# Reshaping a Helical Minibinder for a Gordonibacter LuxR-Type Protein

The target is an HTH luxR-type domain-containing protein from Gordonibacter, possibly a single domain of it. HTH stands for helix-turn-helix, a common DNA-binding motif.

Target sequence: MSSKPSGEPKRADTPWRRTCRGIAELYKLSPRETEIFFLIAKGRNAEYVQQKLVISMHTAKTHIANIYHKLGVHSSQEMLSLIEMFREEDIKSQKQD

Starting binder, 83 residues: MSKKEKKEIRELIEILAEEVQALNQIAQAIRKKMRKIKKGKDAKSKDAKKLLKILKKAKNALKKAMASLFRIIQKLKRILKNA

Structure prediction before any mutation:
């Protein structure tokens, strides 16, 4: 049996994805919320989430609202601003002092 | 790095994460109070405008503190990953 199913490493995150993963862990997003968070963090709307994950519009909007609540934001613009601020600090965390 | 040292770093990360959550709760409380002032009968008064400006600055300072704690958390996580 090849080692690919069990041993193939996940590709390294881009800086944006690394920041978003750190945010999801920090704010304790569920696995489903984390999946949706990655989509909306790229600017995808509820309709895209609905189609991509094959869920109802109501369910997609509910998950997005729960994500916003956990992050303490009230719009996509506030969410994106928070991510960018954390990204600036995350970049600093990757540099050797 | 020893198992004890790794455990202590994980505990520190959890303490810092709790502080981010506490700061987030305070920022939300400030936002809620700002909304009440904006809806109040005296919302356009000089006193209300001055208070809103102070509250906005406090909220922004809290968000900056949260971002700084995130930097520390990410650095600690990287140390654990490389150990």
């Amino acid at each position: 049996m090849s080692s690919k199913p069990s041993g193939e490493p996940k590709r390294a995150d881009t800086p944006w994805r690394r920041t978003c993963r750190g945010i999801a862990e920090l704010y304790k997003l569920s696995p489903r919320e984390t999946e949706i968070f990655f989509l909306i963090a790229k600017g995808r709307n509820a309709e895209y989430v609905q189609q991509k994950l094959v869920i109802s519009m109501h369910t997609a909007k509910t998950h997005i609202a729960n994500i916003y609540h956990k992050l303490g934001v009230h719009s996509s613009q506030e969410m994106l601003s928070l991510i960018e601020m954390f990204r600036e600090e995350d970049i600093k965390s990757q540099k050797q002092d | 790095m020893s198992k004890k040292e790794k455990k202590e770093i994980r505990e520190l990360i959890e303490i810092l994460a709790e502080e981010v959550q506490a700061l987030n709760q305070i920022a939300q409380a400030i936002r809620k109070k700002m909304r009440k002032i904006k809806k109040g009968k005296d919302a356009k008064s000089k006193d209300a405008k001055k208070l809103l400006k102070i509250l906005k600055k406090a909220k922004n300072a809290l968000k900056k503190a949260m971002a700084s704690l995130f930097r520390i958390i990410q650095k600690l996580k990287r140390i654990l990953k490389n150990a």

The site is mostly helical. It includes the target's nonpolar I23, L26, Y27, M85 and F86, its acidic E25, E78, E89 and D90, and its loop from G72 to H74. The binder faces it with two helices.

Every structure and binding outcome here is computed, and none is measured. Each mutant carries replacements in the binder and is compared with the parent, the best design up to that point.

## 1. E14D and M66F

Q: What happens with E14D in helix 1 and M66F in helix 2?

A: The pair is predicted to weaken binding greatly. Position 14 has no steady contact either way. M66 lies against target Y27, whereas the new ring turns to target F86, and binder F70 loses target T19 and I23. The rigid ring may be displacing its neighbor.

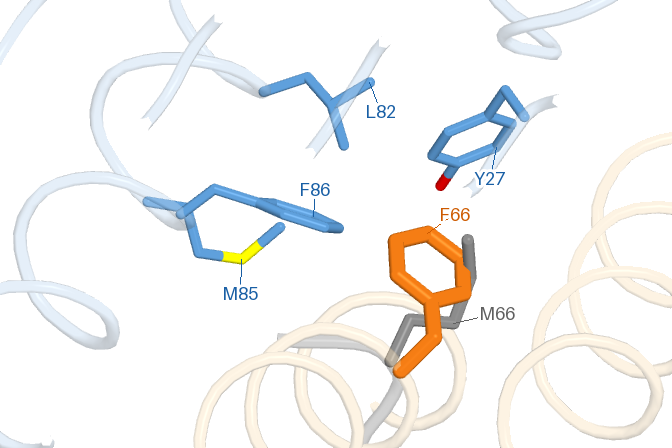
M66F near target Y27, L82, M85 and F86, with the old side chain gray, the new one orange and target residues blue. Each close-up shows one of several predicted models, with close polar atoms joined by dashes; the description keeps to bonds found in a majority of the models.

## 2. Q74H and R78D

Q: How do Q74H and R78D, both in helix 2, fare?

A: Predicted binding weakens sharply. H74 keeps the glutamine's hydrogen bond to target D90 and adds one to target R18, with which D78 forms a salt bridge. Gone are the arginine's backbone bond to target S93 and its contact with target Q94. The new pairings apparently do not compensate.

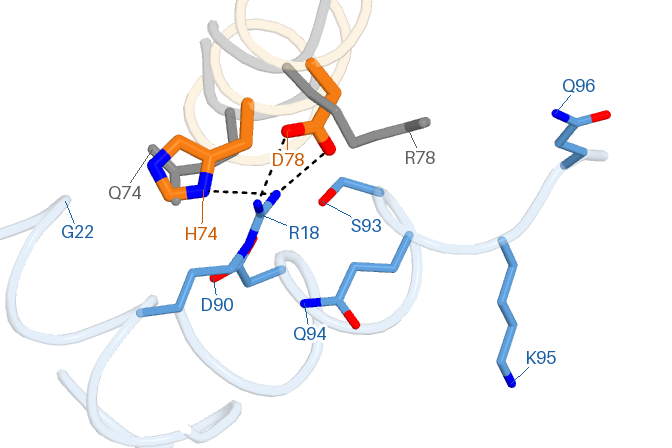
Q74H and R78D beside target R18, D90, S93 and Q94.

## 3. Q21M and A67E

Q: What about Q21M in helix 1 with A67E in helix 2?

A: They are predicted to weaken binding severely, and no reliable bound arrangement emerges. Methionine cannot make Q21's hydrogen bond to the backbone of target L26. Glutamate brings bulk and charge where A67 fits against target M85 and F86. Either could be responsible.

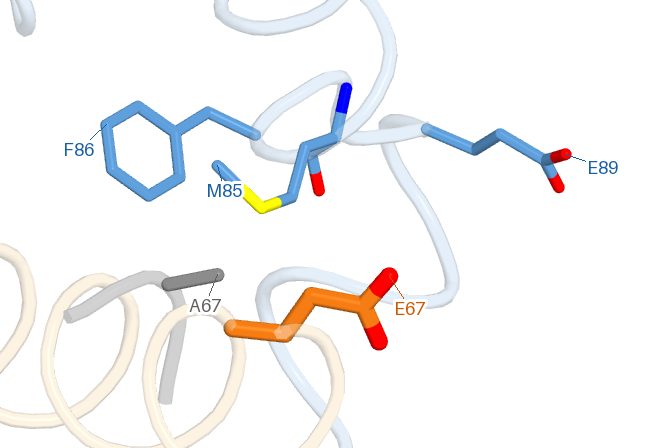
A67E with target M85, F86 and E89.

## 4. K59R and R71G

Q: What follows from K59R and R71G in helix 2?

A: This mutant is predicted to strengthen binding and becomes the parent. K59 has no steady partner, but R59 forms a salt bridge with target E78, as binder K63 now does too. R71 lies along target E89, K92 and S93, while glycine only grazes that surface. Both the added bridges and relief from the like charge of target K92 may help.

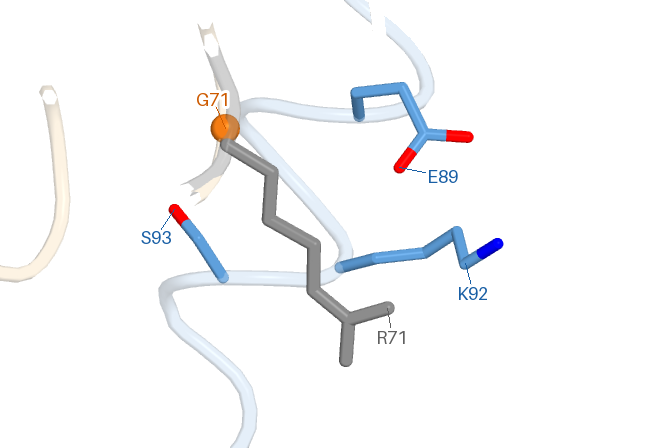
R71G opposite target E89, K92 and S93.

## 5. Q28E and K63E

Q: How does the new parent respond to Q28E in helix 1 and K63E in helix 2?

A: Binding is predicted to weaken. E28 still touches target G72 but cannot donate the glutamine's hydrogen bond to the backbone of target H69. E63 rests on target M85 without the bridge to target E78. Binder N24 and R31 also lose their bonds to target K70 and H74, suggesting a disturbed grip on the loop.

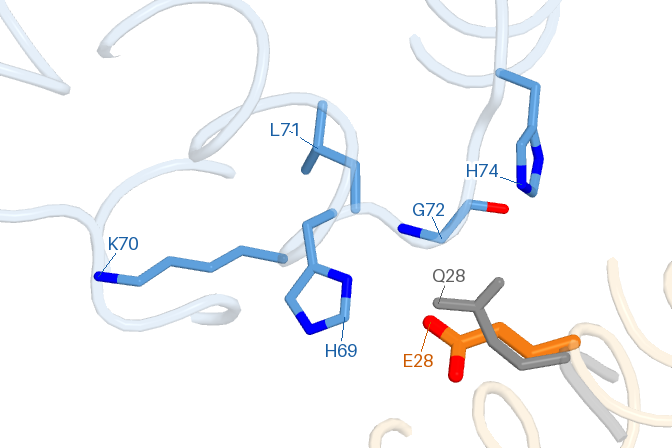
Q28E beside target H69, K70, G72 and H74.

## 6. N24R, F70I and Q74S

Q: Suppose N24R in helix 1 joins F70I and Q74S in helix 2?

A: Predicted binding falls steeply, with no dependable placement. In the parent, N24 bonds to the backbone of target K70, and Q74 to target D90. F70 nestles among target T19, G22, I23, L26, F86 and D90. With all three altered, the cause stays open.

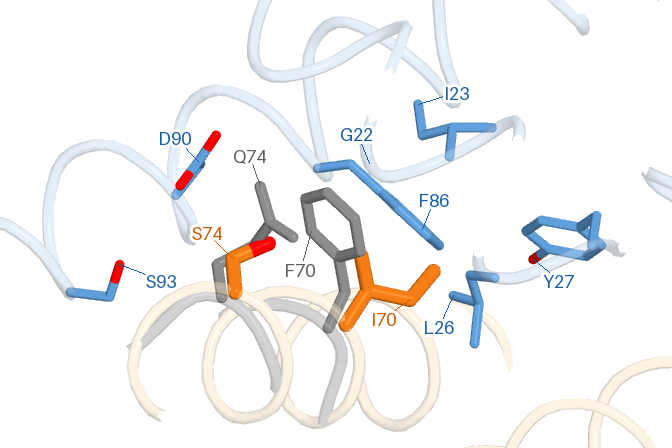
F70I and Q74S, laid onto the parent's pose, near target I23, L26, F86 and D90.

## 7. V20M and Q21W

Q: What do V20M and Q21W do in helix 1?

A: Much weaker binding is predicted. M20 keeps valine's contact with target L26 and reaches target F86. W21 leans on target Y27 but gives up the backbone bond to target L26. Extra nonpolar contact seems a poor substitute for that bond.

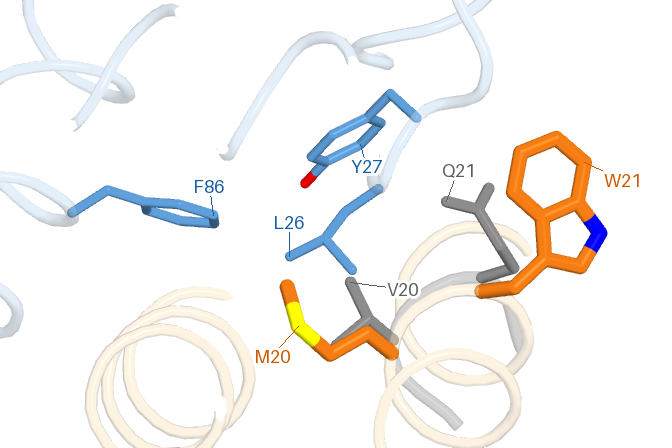
V20M and Q21W with target L26, Y27 and F86.

## 8. Q21Y, Q28M and R31E

Q: And Q21Y, Q28M and R31E, all along helix 1?

A: Together they are predicted to weaken binding greatly. Y21 finds no steady partner, and M28 touches target H69 and G72, so both glutamines' backbone bonds vanish. E31 stays against target H74 without the arginine's hydrogen bond and puts negative charge near target E78. The bridges from binder R59 and K63 to that glutamate also disappear.

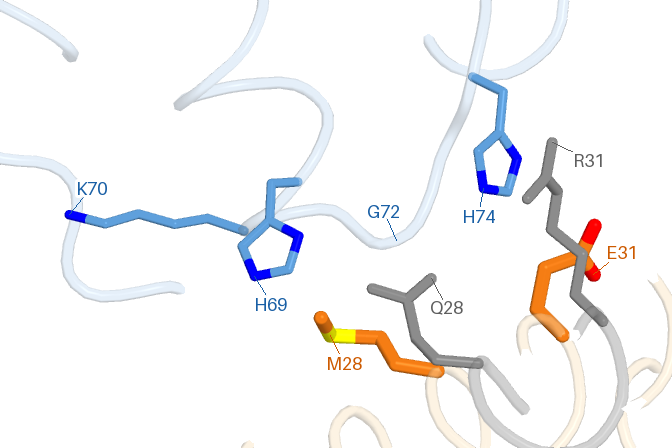
Q28M and R31E near target H69, G72 and H74.

## 9. N24L and K77I

Q: Where do N24L in helix 1 and K77I in helix 2 lead?

A: They are predicted to weaken binding. L24 trades the backbone bond to target K70 for contact with target Y27. I77 loses the lysine's salt bridge to target E25, and binder Q74 stops bonding to target D90. These polar links plausibly outweigh the new packing.

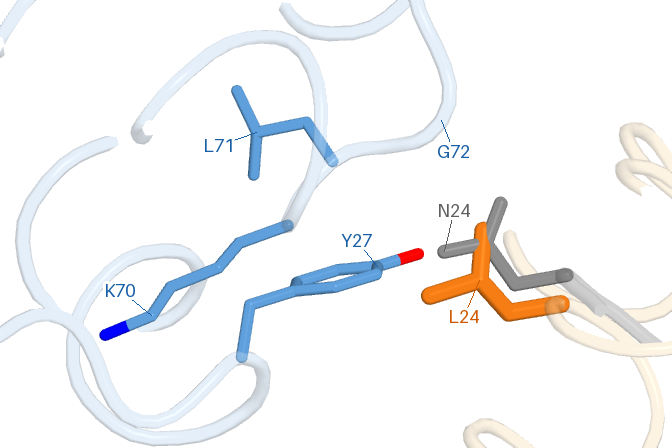
N24L among target Y27, K70, L71 and G72.

## 10. K63L and S68K

Q: What is the effect of K63L and S68K in helix 2?

A: Predicted binding is essentially unchanged, and the parent stays. L63 exchanges the bridge to target E78 for contact with target M85. Where serine only brushes target E89, K68 forms a salt bridge, though close to the positive target K92. Binder R31 also pairs with target E78. Gains and losses may cancel.

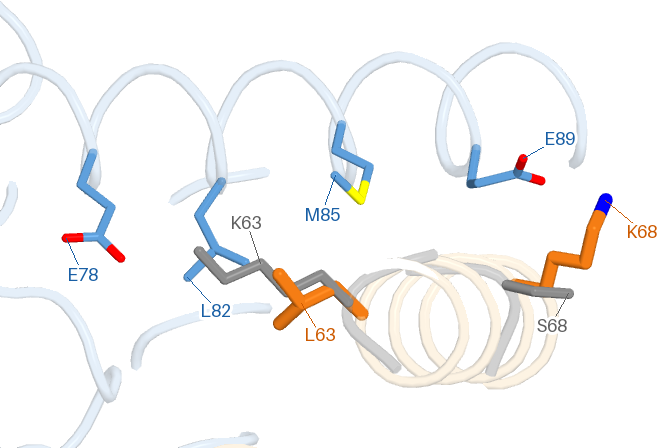
K63L and S68K with target E78, M85 and E89.

## 11. Q21E, Q28M and F70I

Q: What comes of Q21E and Q28M in helix 1 with F70I in helix 2?

A: A severe weakening is predicted, with no trustworthy complex. Neither new helix 1 side chain can donate glutamine's hydrogen bond to the target backbone. Branched isoleucine also lacks the flat ring that F70 sets between target L26 and F86.

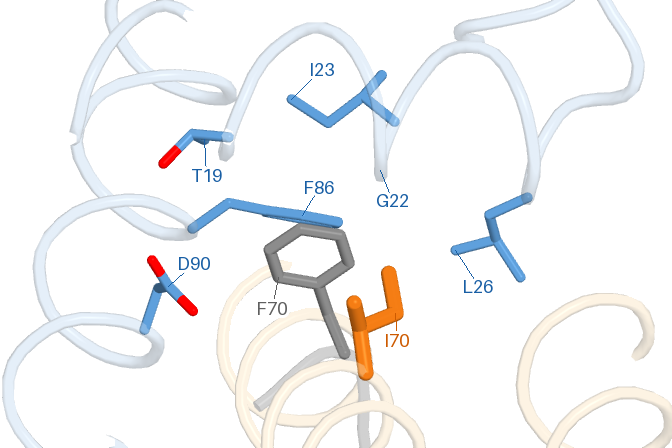
F70I amid target T19, G22, I23, L26, F86 and D90.

## 12. N24A, F70L and K75M

Q: Consider N24A in helix 1 with F70L and K75M in helix 2: what results?

A: Binding is predicted to weaken greatly, and the binder docks differently. A24 leaves the backbone of target K70 for target F86, which is also all that L70 retains of the phenylalanine's pocket. M75 loses the lysine's faint touch on target S93. Nonpolar character alone may not hold position 70 in place.

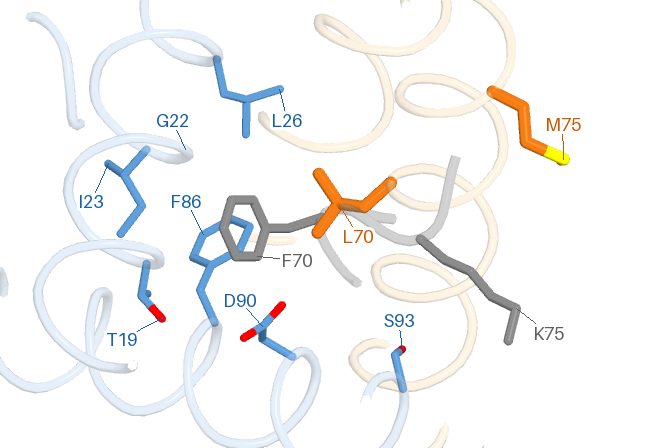
F70L and K75M with target I23, L26, F86 and S93.

## 13. K64P and F70S

Q: How do K64P and F70S in helix 2 compare with the parent?

A: The prediction is far weaker binding. P64 sits closer against target M85 than lysine does, but proline tends to distort helices. Little S70 reaches only target F86, probably leaving the pocket unfilled. The bridges to target E78 and binder Q74's bond to target D90 go too.

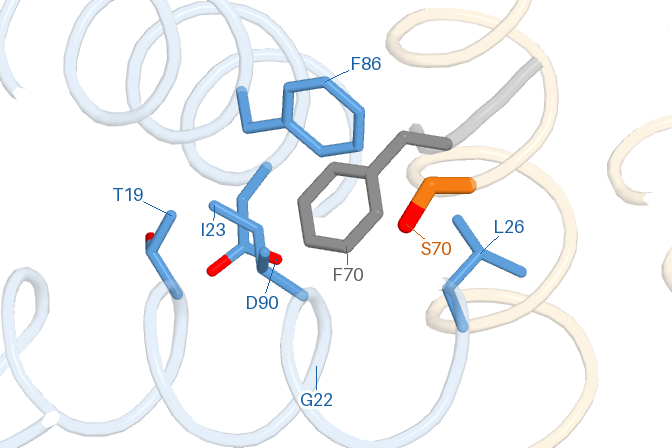
F70S facing target T19, I23, L26 and F86.

## 14. V20A, N24L and F70H

Q: What if V20A and N24L in helix 1 accompany F70H in helix 2?

A: This combination is predicted to weaken binding sharply. A20 still meets target L26, while L24 swaps its backbone bond for contact with target Y27, L71 and G72. H70 touches target G22 and F86 and bonds to target D90, which binder Q74 releases. The smaller, polar ring misses target T19, I23 and L26, a likely cost.

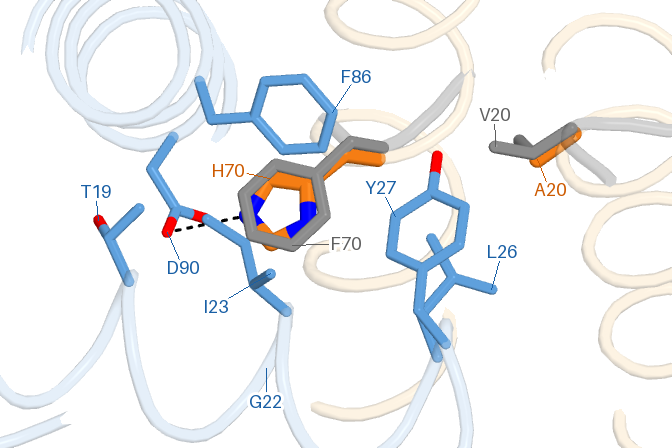
F70H and V20A near target G22, L26, F86 and D90.

## 15. R31T, K63L and A67R

Q: What do we get from R31T in helix 1 with K63L and A67R in helix 2?

A: Predicted binding is much weaker. T31 lets go of target H74, which binder R35 takes up, and L63 only skims target M85. R67 bridges to target E89 but loses alanine's contact with target F86. Binder N24's backbone bond and R59's bridge also vanish. Since K63L is tolerated in mutant 10, crowding at 67 is a reasonable suspect.

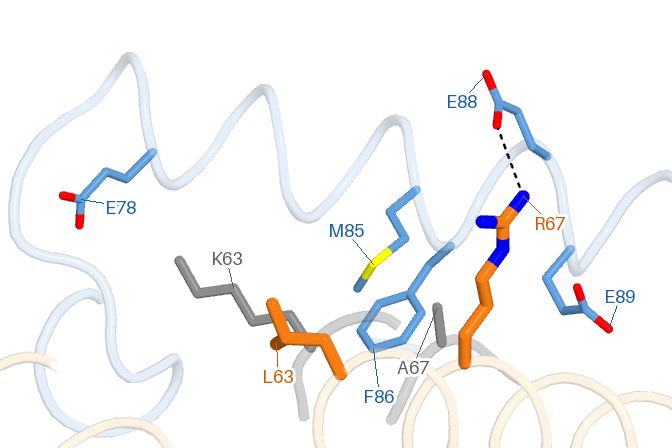
A67R and K63L with target E78, M85, F86 and E89.

## 16. K64Q, A67Q and F70L

Q: How does helix 2 take K64Q, A67Q and F70L?

A: They are predicted to weaken binding severely, leaving the placement uncertain. K64 scarcely meets target M85, so suspicion falls on the other two. Glutamine needs more room than A67 against target M85 and F86, and leucine offers less surface than F70.

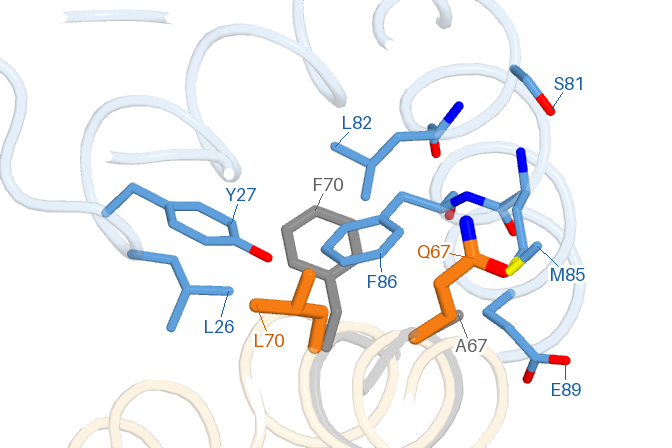
F70L and A67Q, laid onto the parent's pose, near target L26, M85 and F86.

## 17. K63A and G71K

Q: What about K63A with G71K, both in helix 2?

A: A large drop in binding is predicted, and no convincing complex forms. Alanine offers neither lysine's bridge to target E78 nor leucine's reach toward target M85. K71 returns a long, positive side chain to the vicinity of target K92. Either could hurt, although the starting design docks with arginine at 71, so the collapse is not fully explained.

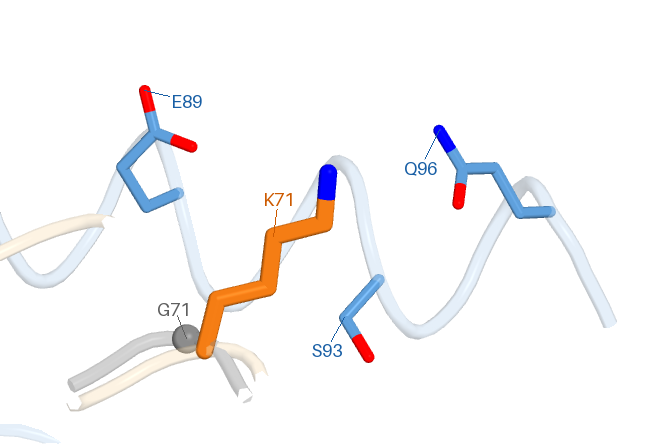
G71K beside target E89, S93 and Q96.

## 18. A67F and F70N

Q: What happens with A67F and F70N in helix 2?

A: Binding is predicted to weaken drastically, with no settled pose. Moving the ring one helical turn puts bulk where alanine meets target M85 and F86, and leaves a short, polar side chain facing a largely nonpolar pocket.

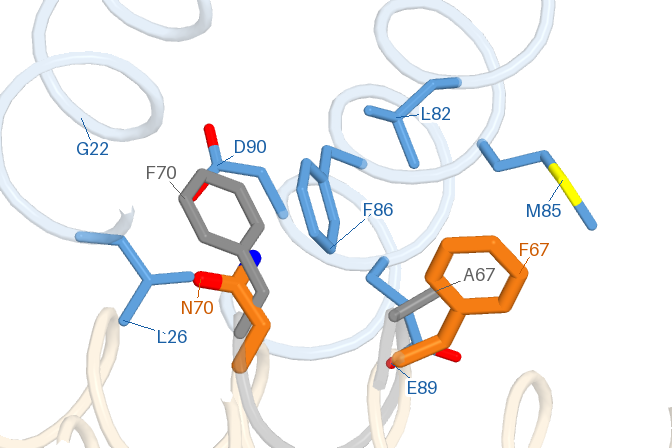
A67F and F70N with target L26, M85, F86 and D90.

## 19. R31A, N60M and K63I

Q: What follows from R31A in helix 1 with N60M and K63I in helix 2?

A: The trio is predicted to strengthen binding and becomes the parent. A31 hardly reaches target H74, but binder R35 takes over the hydrogen bond. M60, replacing an asparagine with no steady contact, joins I63 against target M85. K63's bridge to target E78 goes, while R59 keeps its own, and binder V20 gains target Y27. Covering the nonpolar methionine may explain the gain, though no replacement is tested alone.

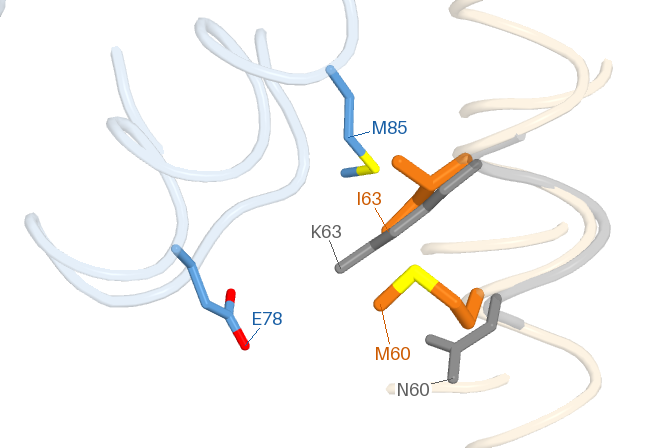
K63I and N60M near target E78 and M85.

## What the target asks of a binder

The best design overall is mutant 19, which carries K59R and R71G from mutant 4 plus R31A, N60M and K63I. It is predicted to bind more strongly than the start, with a confidently modelled interface.

Final sequence: MSKKEKKEIRELIEILAEEVQALNQIAQAIAKKMRKIKKGKDAKSKDAKKLLKILKKARMALIKAMASLFGIIQKLKRILKNA

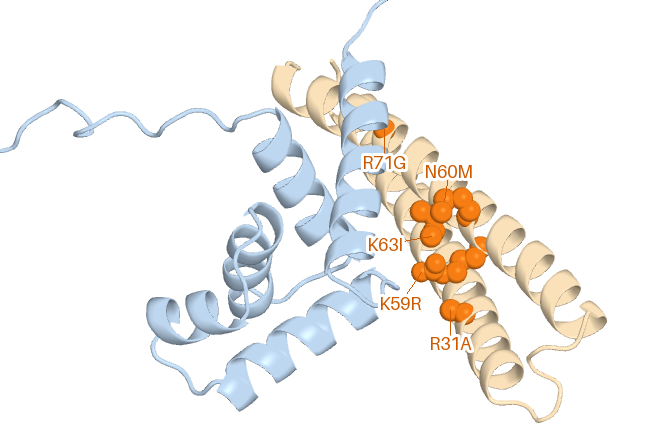
The final complex, with the target pale blue, the binder pale orange and side chains that differ from the start as orange spheres.

The predictions favor a nonpolar center: binder F70 in the pocket bounded by target I23, L26 and F86, small A67 against target M85 and F86, and V20 and M66 alongside. Every mutant that replaces F70 or enlarges A67 fares far worse, though always with other replacements present. Nonpolar side chains at binder 60 and 63 suit target M85, and glycine is acceptable at 71.

Around that center, the predictions favor the amides of binder Q21, N24 and Q28, which bond to the target backbone at L26, K70 and H69. Binder Q74 and R78 engage target D90, K77 pairs with target E25, R59 pairs with target E78, and R35 bonds to target H74.

They disfavor trading those amides for nonpolar bulk, placing acidic side chains near target E78, and, more tentatively, placing positive charge beside target K92. An added contact seems worthwhile only when the central fit and the backbone bonds survive it.